# Side chains at the interface: a nanobody against a DUF433 protein

The target was a bacterial DUF433 domain-containing protein, and the binder was a nanobody (VHH).

Target sequence: MKVTDWKERISIDPNVCHGKPCIKGTRIWVSLIVDNLAFGSSEEEIFEAYPSLTREDIRAALAYAAEMARERYVDIPIKQTA

Starting nanobody: QVQLVESGGGLVQAGGSLRLSCAASRSDFIFYSMGWYRQAPGKQRELVADIIGLKRTNYADSVKGRFTIARDNAKNTAYLQMNSLKPEDTAVYYCNAIDQDDGGRELWGQGTQVTVSS

Structure prediction before any mutation:
């Protein structure tokens, strides 16, 4: 599976993180990751502080932010009930 | 529910220093931010300093160069080093945090008194 497709790693689910974009399977906001990177935290510092994250998760957060910066509609899957 | 507990307040002479601590009651929570507000009698509560994530800091202009905020994420603890204290720094200091687990709910400590005598 392709390692950088942010749609596979980002959740926007009302029942998880109250609908805020977060890393799937965690409760870590995309904005927290982006803020840490923007203010000079290394990936290693982020992994130490947030051990549930992977490098692919960091790249997914950046890809999400890049898509939002393009100012266009993004089709993000909503959790479906089985 | 996590609680924030402040410590380190007290009485100090002008020009002195204090170090405030704010500890979360559990270390397994993830806070977007931690910070300090203060409220003097007859005034509105004002931001003193906060830290977002690991390194993004903000300070009120009145404390820049004198106060330093730091965060120990392993312990969910924030520290406020207050140097060169002035009588106008006298206030109740409140710890604040933004809790990611509860949708960005603000958490507040009960406050610690800082009194700076002239």
């Amino acid at each position: 599976m392709k390692v950088t497709d942010w749609k596979e790693r980002i959740s926007i689910d009302p029942n998880v993180c109250h609908g805020k974009p977060c890393i799937k399977g965690t409760r870590i906001w995309v904005s927290l990751i982006v803020d840490n990177l923007a203010f000079g935290s290394s990936e290693e510092e982020i992994f130490e502080a947030y051990p549930s994250l992977t490098r692919e998760d960091i790249r997914a957060a950046l890809a999400y932010a890049a898509e939002m910066a393009r100012e266009r509609y993004v089709d993000i899957p909503i959790k479906q009930t089985a | 529910q996590v609680q924030l507990v402040e410590s380190g307040g007290g009485l100090v002479q002008a020009g002195g220093s204090l170090r405030l601590s704010c500890a979360a009651s559990r270390s397994d929570f993830i806070f977007y931010s931690m910070g300090w507000y203060r409220q003097a009698p007859g005034k509105q509560r004002e931001l003193v300093a906060d830290i977002i994530g690991l390194k993004r800091t903000n300070y009120a202009d009145s404390v820049k160069g004198r106060f330093t905020i730091a965060r120990d994420n392993a312990k969910n603890t924030a520290y406020l080093q207050m140097n060169s204290l002035k009588p106008e720094d006298t206030a109740v200091y409140y710890c604040n945090a933004i809790d990611q687990d509860d949708g960005g709910r603000e958490l507040w400590g009960q406050g610690t008194q800082v009194t700076v005598s002239s």

Numbering runs sequentially along each chain, not by an antibody scheme. All structures and effects on binding were computational predictions, not measurements.

The starting design used all three binding loops. CDR1 lay against the target's Ile28, Trp29, Leu32, Asp35 and Tyr50. CDR2 spanned a largely helical surface from the target's Asp35 to Ala49, and CDR3 reached the target's loop residues His18, Arg27 and Trp29. Each round altered the baseline, meaning the best binder so far.

## Round 1: Y32W/G53L

The binder's Tyr32 packed against the target's Trp29 and Leu32 and hydrogen-bonded to its Asp35. Gly53, in CDR2, grazed the target's Leu32, Asn36 and Tyr50. With Y32W/G53L engineered in, the target was predicted to find the binder a looser partner.

Leu53 rested on the target's Asp35, Asn36 and Phe39, but Trp32 made little contact. The pose shifted, breaking the salt bridges from the binder's Arg56 and Asp101. The combined bulk probably displaced the loops.

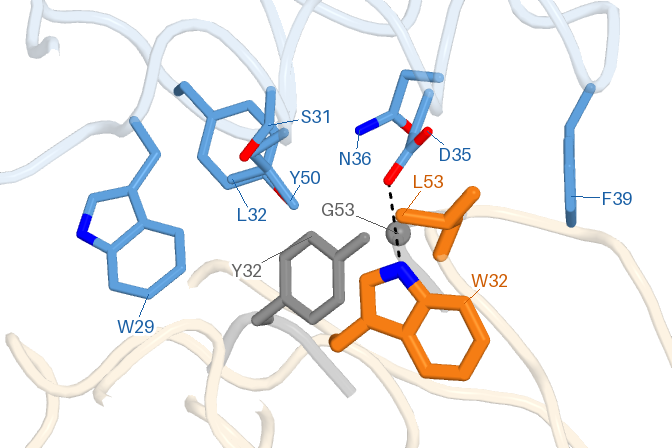
G53L and Y32W near the target's Trp29, Leu32, Asp35 and Asn36, with old side chains gray, new ones orange and target residues blue. Throughout, dashed lines are the polar contacts of just the one model drawn; the discussion ignores those that don't recur across predictions.

## Round 2: K55N/G103Y

The binder's Lys55 formed a salt bridge with the target's Glu45 and contacted its Gly40 and Ser41. Gly103 made a backbone hydrogen bond to the target's His18. The computed effect of K55N/G103Y was strongly unfavorable for binding.

No reliable pose emerged. Asparagine lacks lysine's charge and reach, while tyrosine restricts a backbone more than glycine, so either could have been responsible.

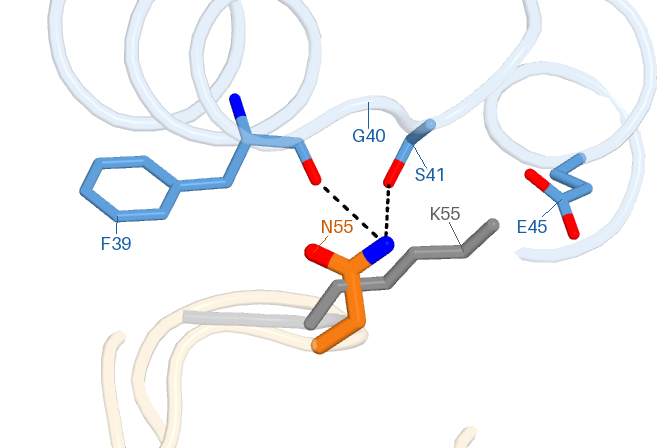
K55N beside the target's Gly40, Ser41 and Glu45.

## Round 3: D101Q/G104I

In CDR3, Asp101 formed a salt bridge with the target's Arg27, and Gly104 brushed the target's Trp29. Compared with the baseline, the binder carrying D101Q/G104I showed a predicted loss of affinity.

Gln101 hydrogen-bonded to that arginine, Ile104 skimmed the target's His18, and the binder's Tyr32 lost its packing. Removing the charge pair or stiffening the loop may have contributed.

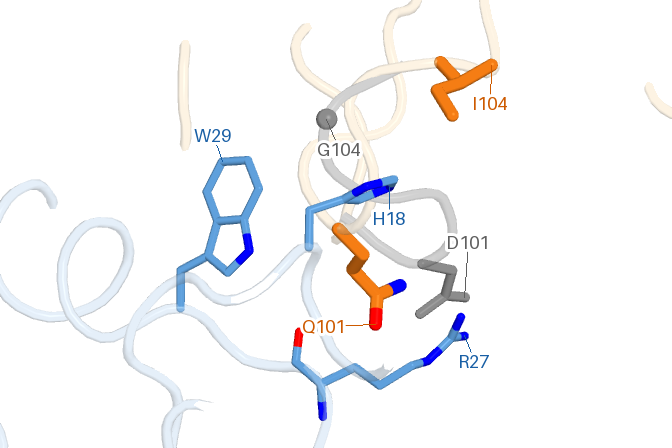
D101Q and G104I with the target's His18, Arg27 and Trp29.

## Round 4: G53P/Q100I

The binder's Gly53 made only light contact, whereas Gln100 packed against the target's Trp29 and hydrogen-bonded to its backbone. The affinity prediction for G53P/Q100I was a steep decline from the baseline.

The complex could not be placed confidently. Proline may have distorted CDR2, but this pair could not separate the two effects.

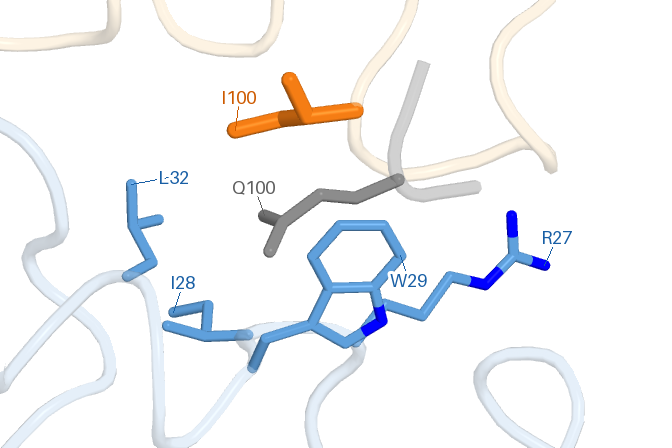
Q100I near the target's Arg27, Ile28 and Trp29.

## Round 5: R56T

In CDR2, Arg56 formed a salt bridge with the target's Asp35 and lay against its Phe39. Introducing R56T brought a large drop in predicted binding.

No dependable pose remained. Threonine cannot keep the salt bridge, and its branch close to the backbone may also have suited this loop poorly.

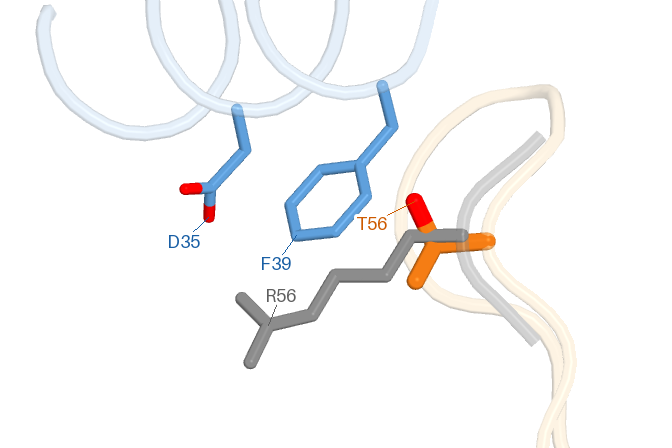
R56T with the target's Asp35 and Phe39.

## Round 6: L54F/G104S

The binder's Leu54 nestled against the target's Asn36, Glu45 and Ala49, with a backbone hydrogen bond to that asparagine. Gly104 lightly touched the target's Trp29. With L54F/G104S, the target was expected to find the binder a much looser partner.

The pose was too uncertain to interpret. A rigid ring might not have fitted leucine's place, or CDR3 might have needed its glycine.

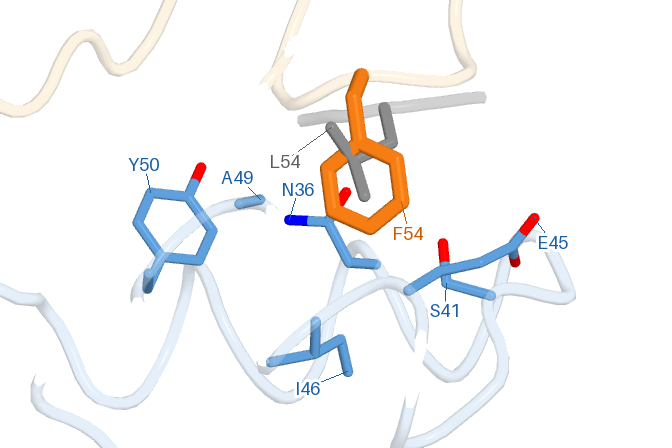
L54F among the target's Asn36, Glu45, Ala49 and Tyr50.

## Round 7: G53F

The binder's Gly53 sat just within reach of the target's Leu32, Asn36 and Tyr50. The modelled effect of G53F was unfavorable for binding.

Phe53 packed against the target's Trp29, Leu32 and Asp35, while the binder's Tyr32 lost its packing on that same tryptophan and leucine. The new ring apparently competed with its own neighbor.

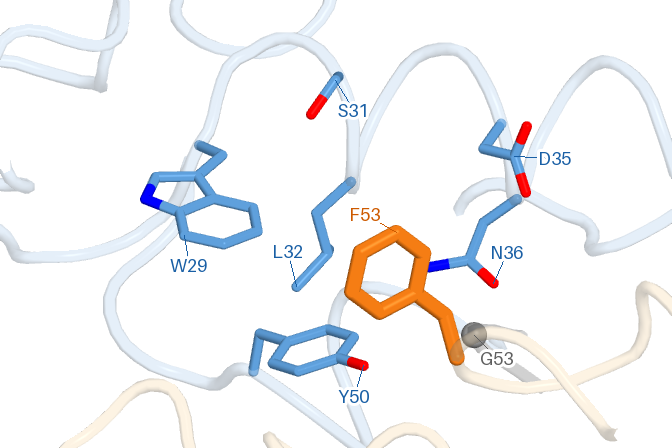
G53F near the target's Trp29, Leu32 and Asp35.

## Round 8: Y32I

The binder's Tyr32 covered the target's Trp29 and Leu32 and hydrogen-bonded to its Asp35. Against the baseline, Y32I showed a loss of computed affinity.

Ile32 retained only the tryptophan contact. Tyrosine probably suited this mixed surface because it combines a flat ring with a polar tip.

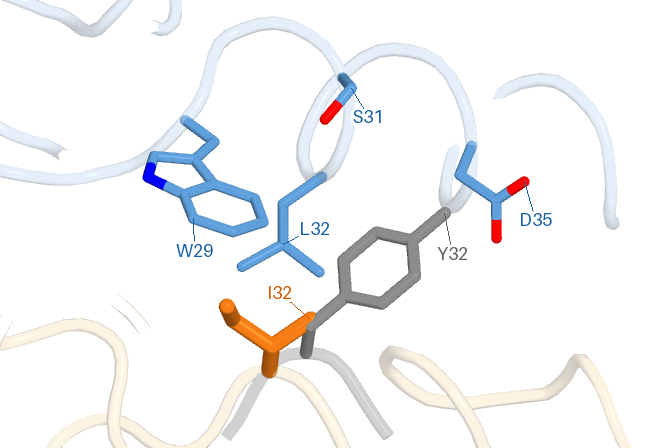
Y32I with the target's Trp29, Leu32 and Asp35.

## Round 9: R56G/Q100I

The binder's Arg56 engaged the target's Asp35 and Phe39, and Gln100 engaged the target's Trp29. The affinity prediction for R56G/Q100I was an improvement, and this became the baseline.

Ile100 packed against the target's Ile28 and Trp29, a natural hydrophobic match. Gly56 only grazed the target's Phe39, which the binder's Ile52 now contacted, while Lys55 left the target's Gly40. Neither substitution could take sole credit. Still, the Arg56 salt bridge was evidently dispensable here, pointing suspicion at threonine's shape in round 5 and at proline in round 4.

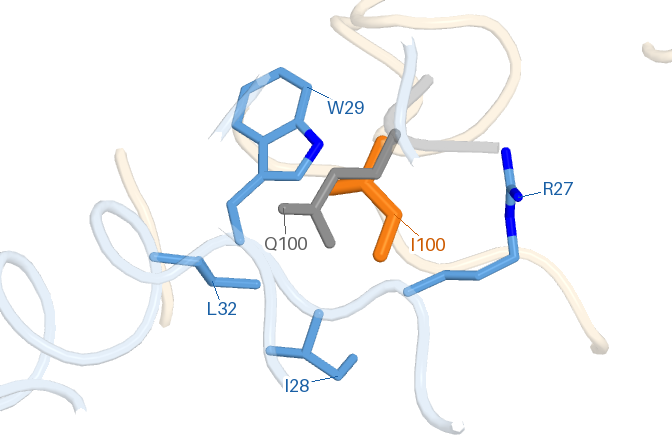
Q100I beside the target's Arg27, Ile28 and Trp29.

## Round 10: G53D

The binder's Gly53 still skimmed the target's Leu32, Asn36 and Tyr50. Introducing G53D produced a sharp decline in predicted binding.

The nanobody adopted a different pose, with no consistent target contact for Asp53. Repulsion from the target's nearby Asp35 was a plausible cause.

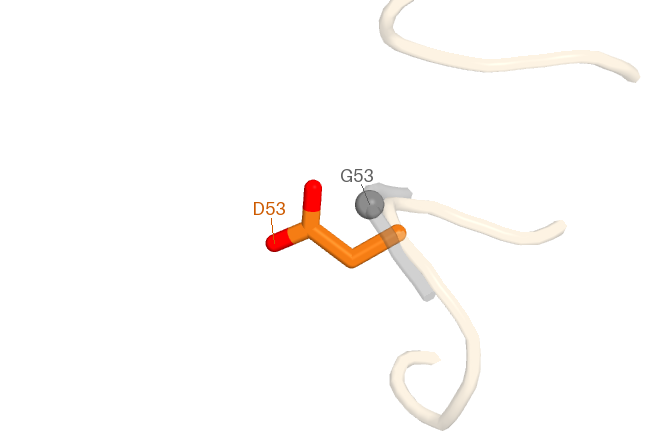
G53D with the old binder laid onto the new pose, and no target residue close enough to draw.

## Round 11: G53A

The binder's Gly53 had no side chain to offer the target's Leu32, Asn36 and Tyr50. With G53A, the target was predicted to find the binder a tighter partner, and the substitution was kept.

Ala53 packed against the target's Asp35 and Asn36. A methyl group seemingly filled a small gap without the bulk, charge or backbone constraint of the earlier replacements.

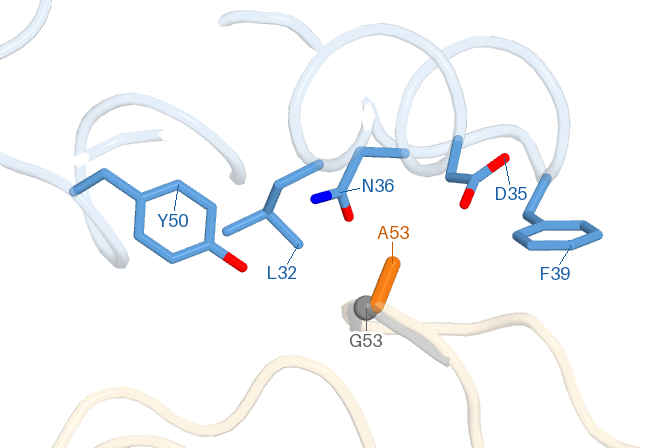
G53A near the target's Leu32, Asp35 and Asn36.

## Round 12: G104I

The binder's Gly104 made only glancing contact with the target's Trp29. The computed effect of G104I was unfavorable for binding.

Ile104 found no stable target contact. The contacts explained little, but glycine may have allowed a CDR3 shape that other residues resisted.

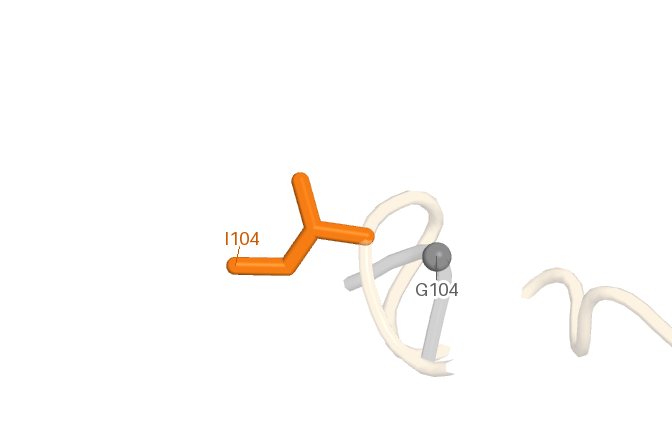
G104I with the old binder laid onto the new pose, and no target residue near enough to show.

## Round 13: D28W

In CDR1, Asp28 made a backbone hydrogen bond to the target's Arg27. Compared with the baseline, D28W showed essentially no change in predicted affinity, and it was not kept.

Trp28 had no lasting contact with the target, suggesting that the hydrogen bond contributed little.

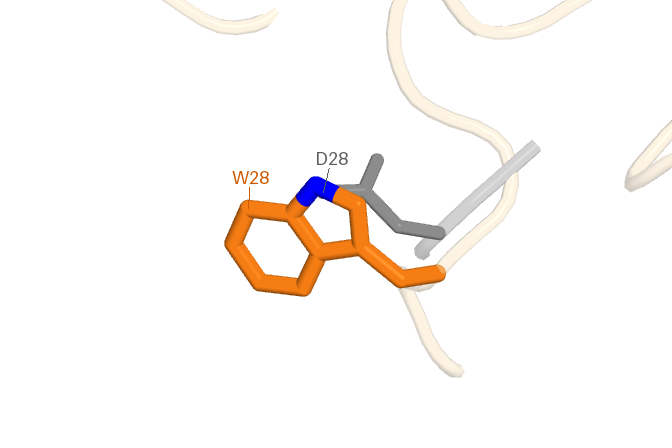
D28W, with no target residue close enough to draw.

## Round 14: F29S/I98L

Neither Phe29 in CDR1 nor Ile98 in CDR3 touched the target consistently. The affinity prediction for F29S/I98L was an improvement, and both were carried forward.

Ser29 brushed the target's Arg27, the binder's Asp101 lost its packing against that arginine, and Leu98 stayed clear of the target. These contacts did not explain the gain, which may have come indirectly through loop shape.

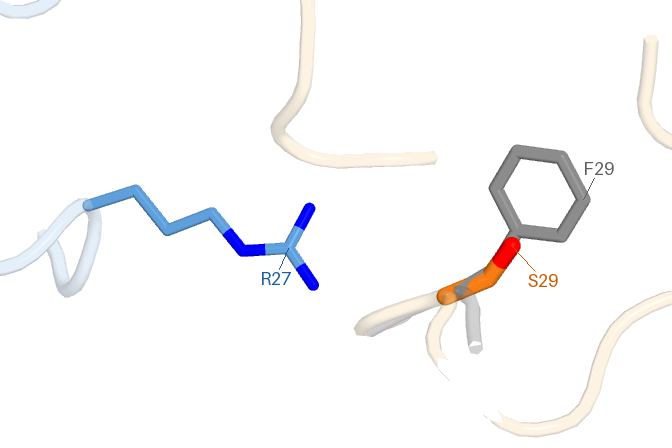
F29S beside the target's Arg27.

## Round 15: I100K

The binder's Ile100 now packed against the target's Arg27 and Trp29. Introducing I100K caused a large decline in modelled binding.

Lys100 kept only the tryptophan contact, and a new hydrogen bond from the binder's Asn73 to the target's Ala49 backbone did not compensate. A positive charge was probably unwelcome beside the arginine.

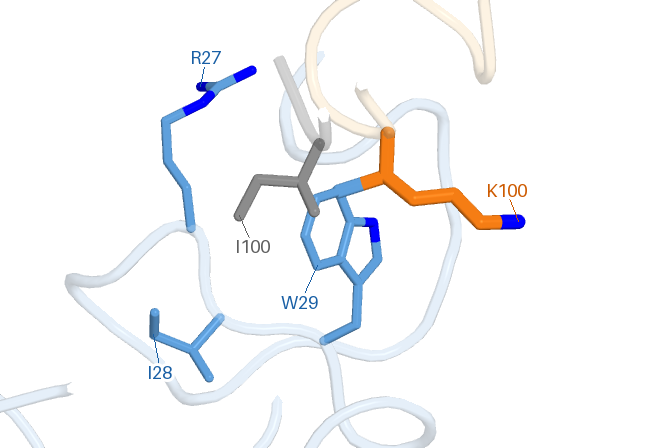
I100K with the target's Arg27, Ile28 and Trp29.

## Round 16: D28Y/G56V

The binder's Asp28 hydrogen-bonded through its backbone to the target's Arg27, and Gly56 grazed the target's Phe39. With D28Y/G56V, the target was expected to find the binder a far looser partner.

Tyr28 kept the backbone bond and Val56 packed against the phenylalanine, but the binder's Tyr32 lost its hydrogen bonds to the target's Ser31. Since position 28 had tolerated tryptophan, valine, β-branched like threonine, was the likelier cause, though it was not tested alone.

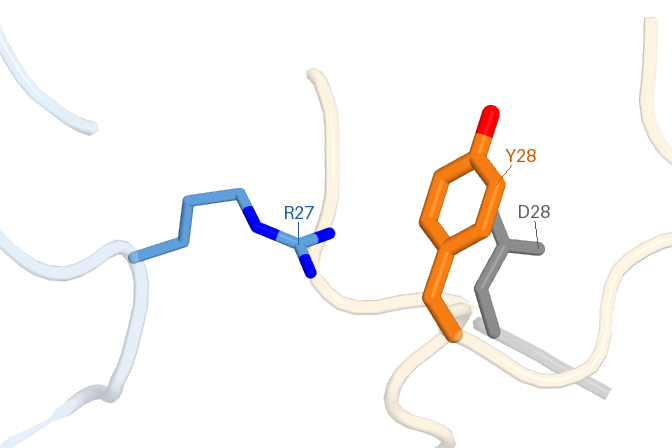
D28Y beside the target's Arg27.

## What this target wants from a binder

The best design came from round 14 and carried F29S/G53A/R56G/I98L/Q100I. It was predicted to bind far better than the start, with a confidently modelled interface.

Final nanobody: QVQLVESGGGLVQAGGSLRLSCAASRSDSIFYSMGWYRQAPGKQRELVADIIALKGTNYADSVKGRFTIARDNAKNTAYLQMNSLKPEDTAVYYCNALDIDDGGRELWGQGTQVTVSS

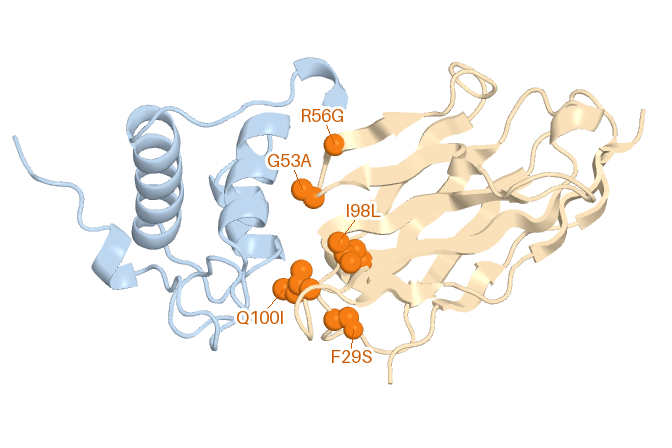
The final complex, with the target pale blue, the binder pale orange and side chains differing from the start as orange spheres.

The predictions favored tyrosine at binder position 32, packing on the target's Trp29 and Leu32 and hydrogen-bonding to its Ser31 and Asp35. At position 53 they favored a small, neutral alanine against the target's Asp35 and Asn36. Hydrophobic Ile100 suited the target's Arg27 and Trp29, although its benefit was seen only together with Gly56.

The binder's Ile30, Ile52 and Leu54 added packing against the target's Tyr50, Phe39 and Ala49, respectively. Lys55 paired with the target's Glu45, and Asp101 with its Arg27. These residues looked worth retaining, though none was changed alone.

The predictions argued against bulk or negative charge at binder position 53, positive charge at 100 and replacing Gly104, and more tentatively against proline at 53 and β-branching at 56. Overall, they favored a close fit that left neighboring contacts in place over simply adding a larger side chain.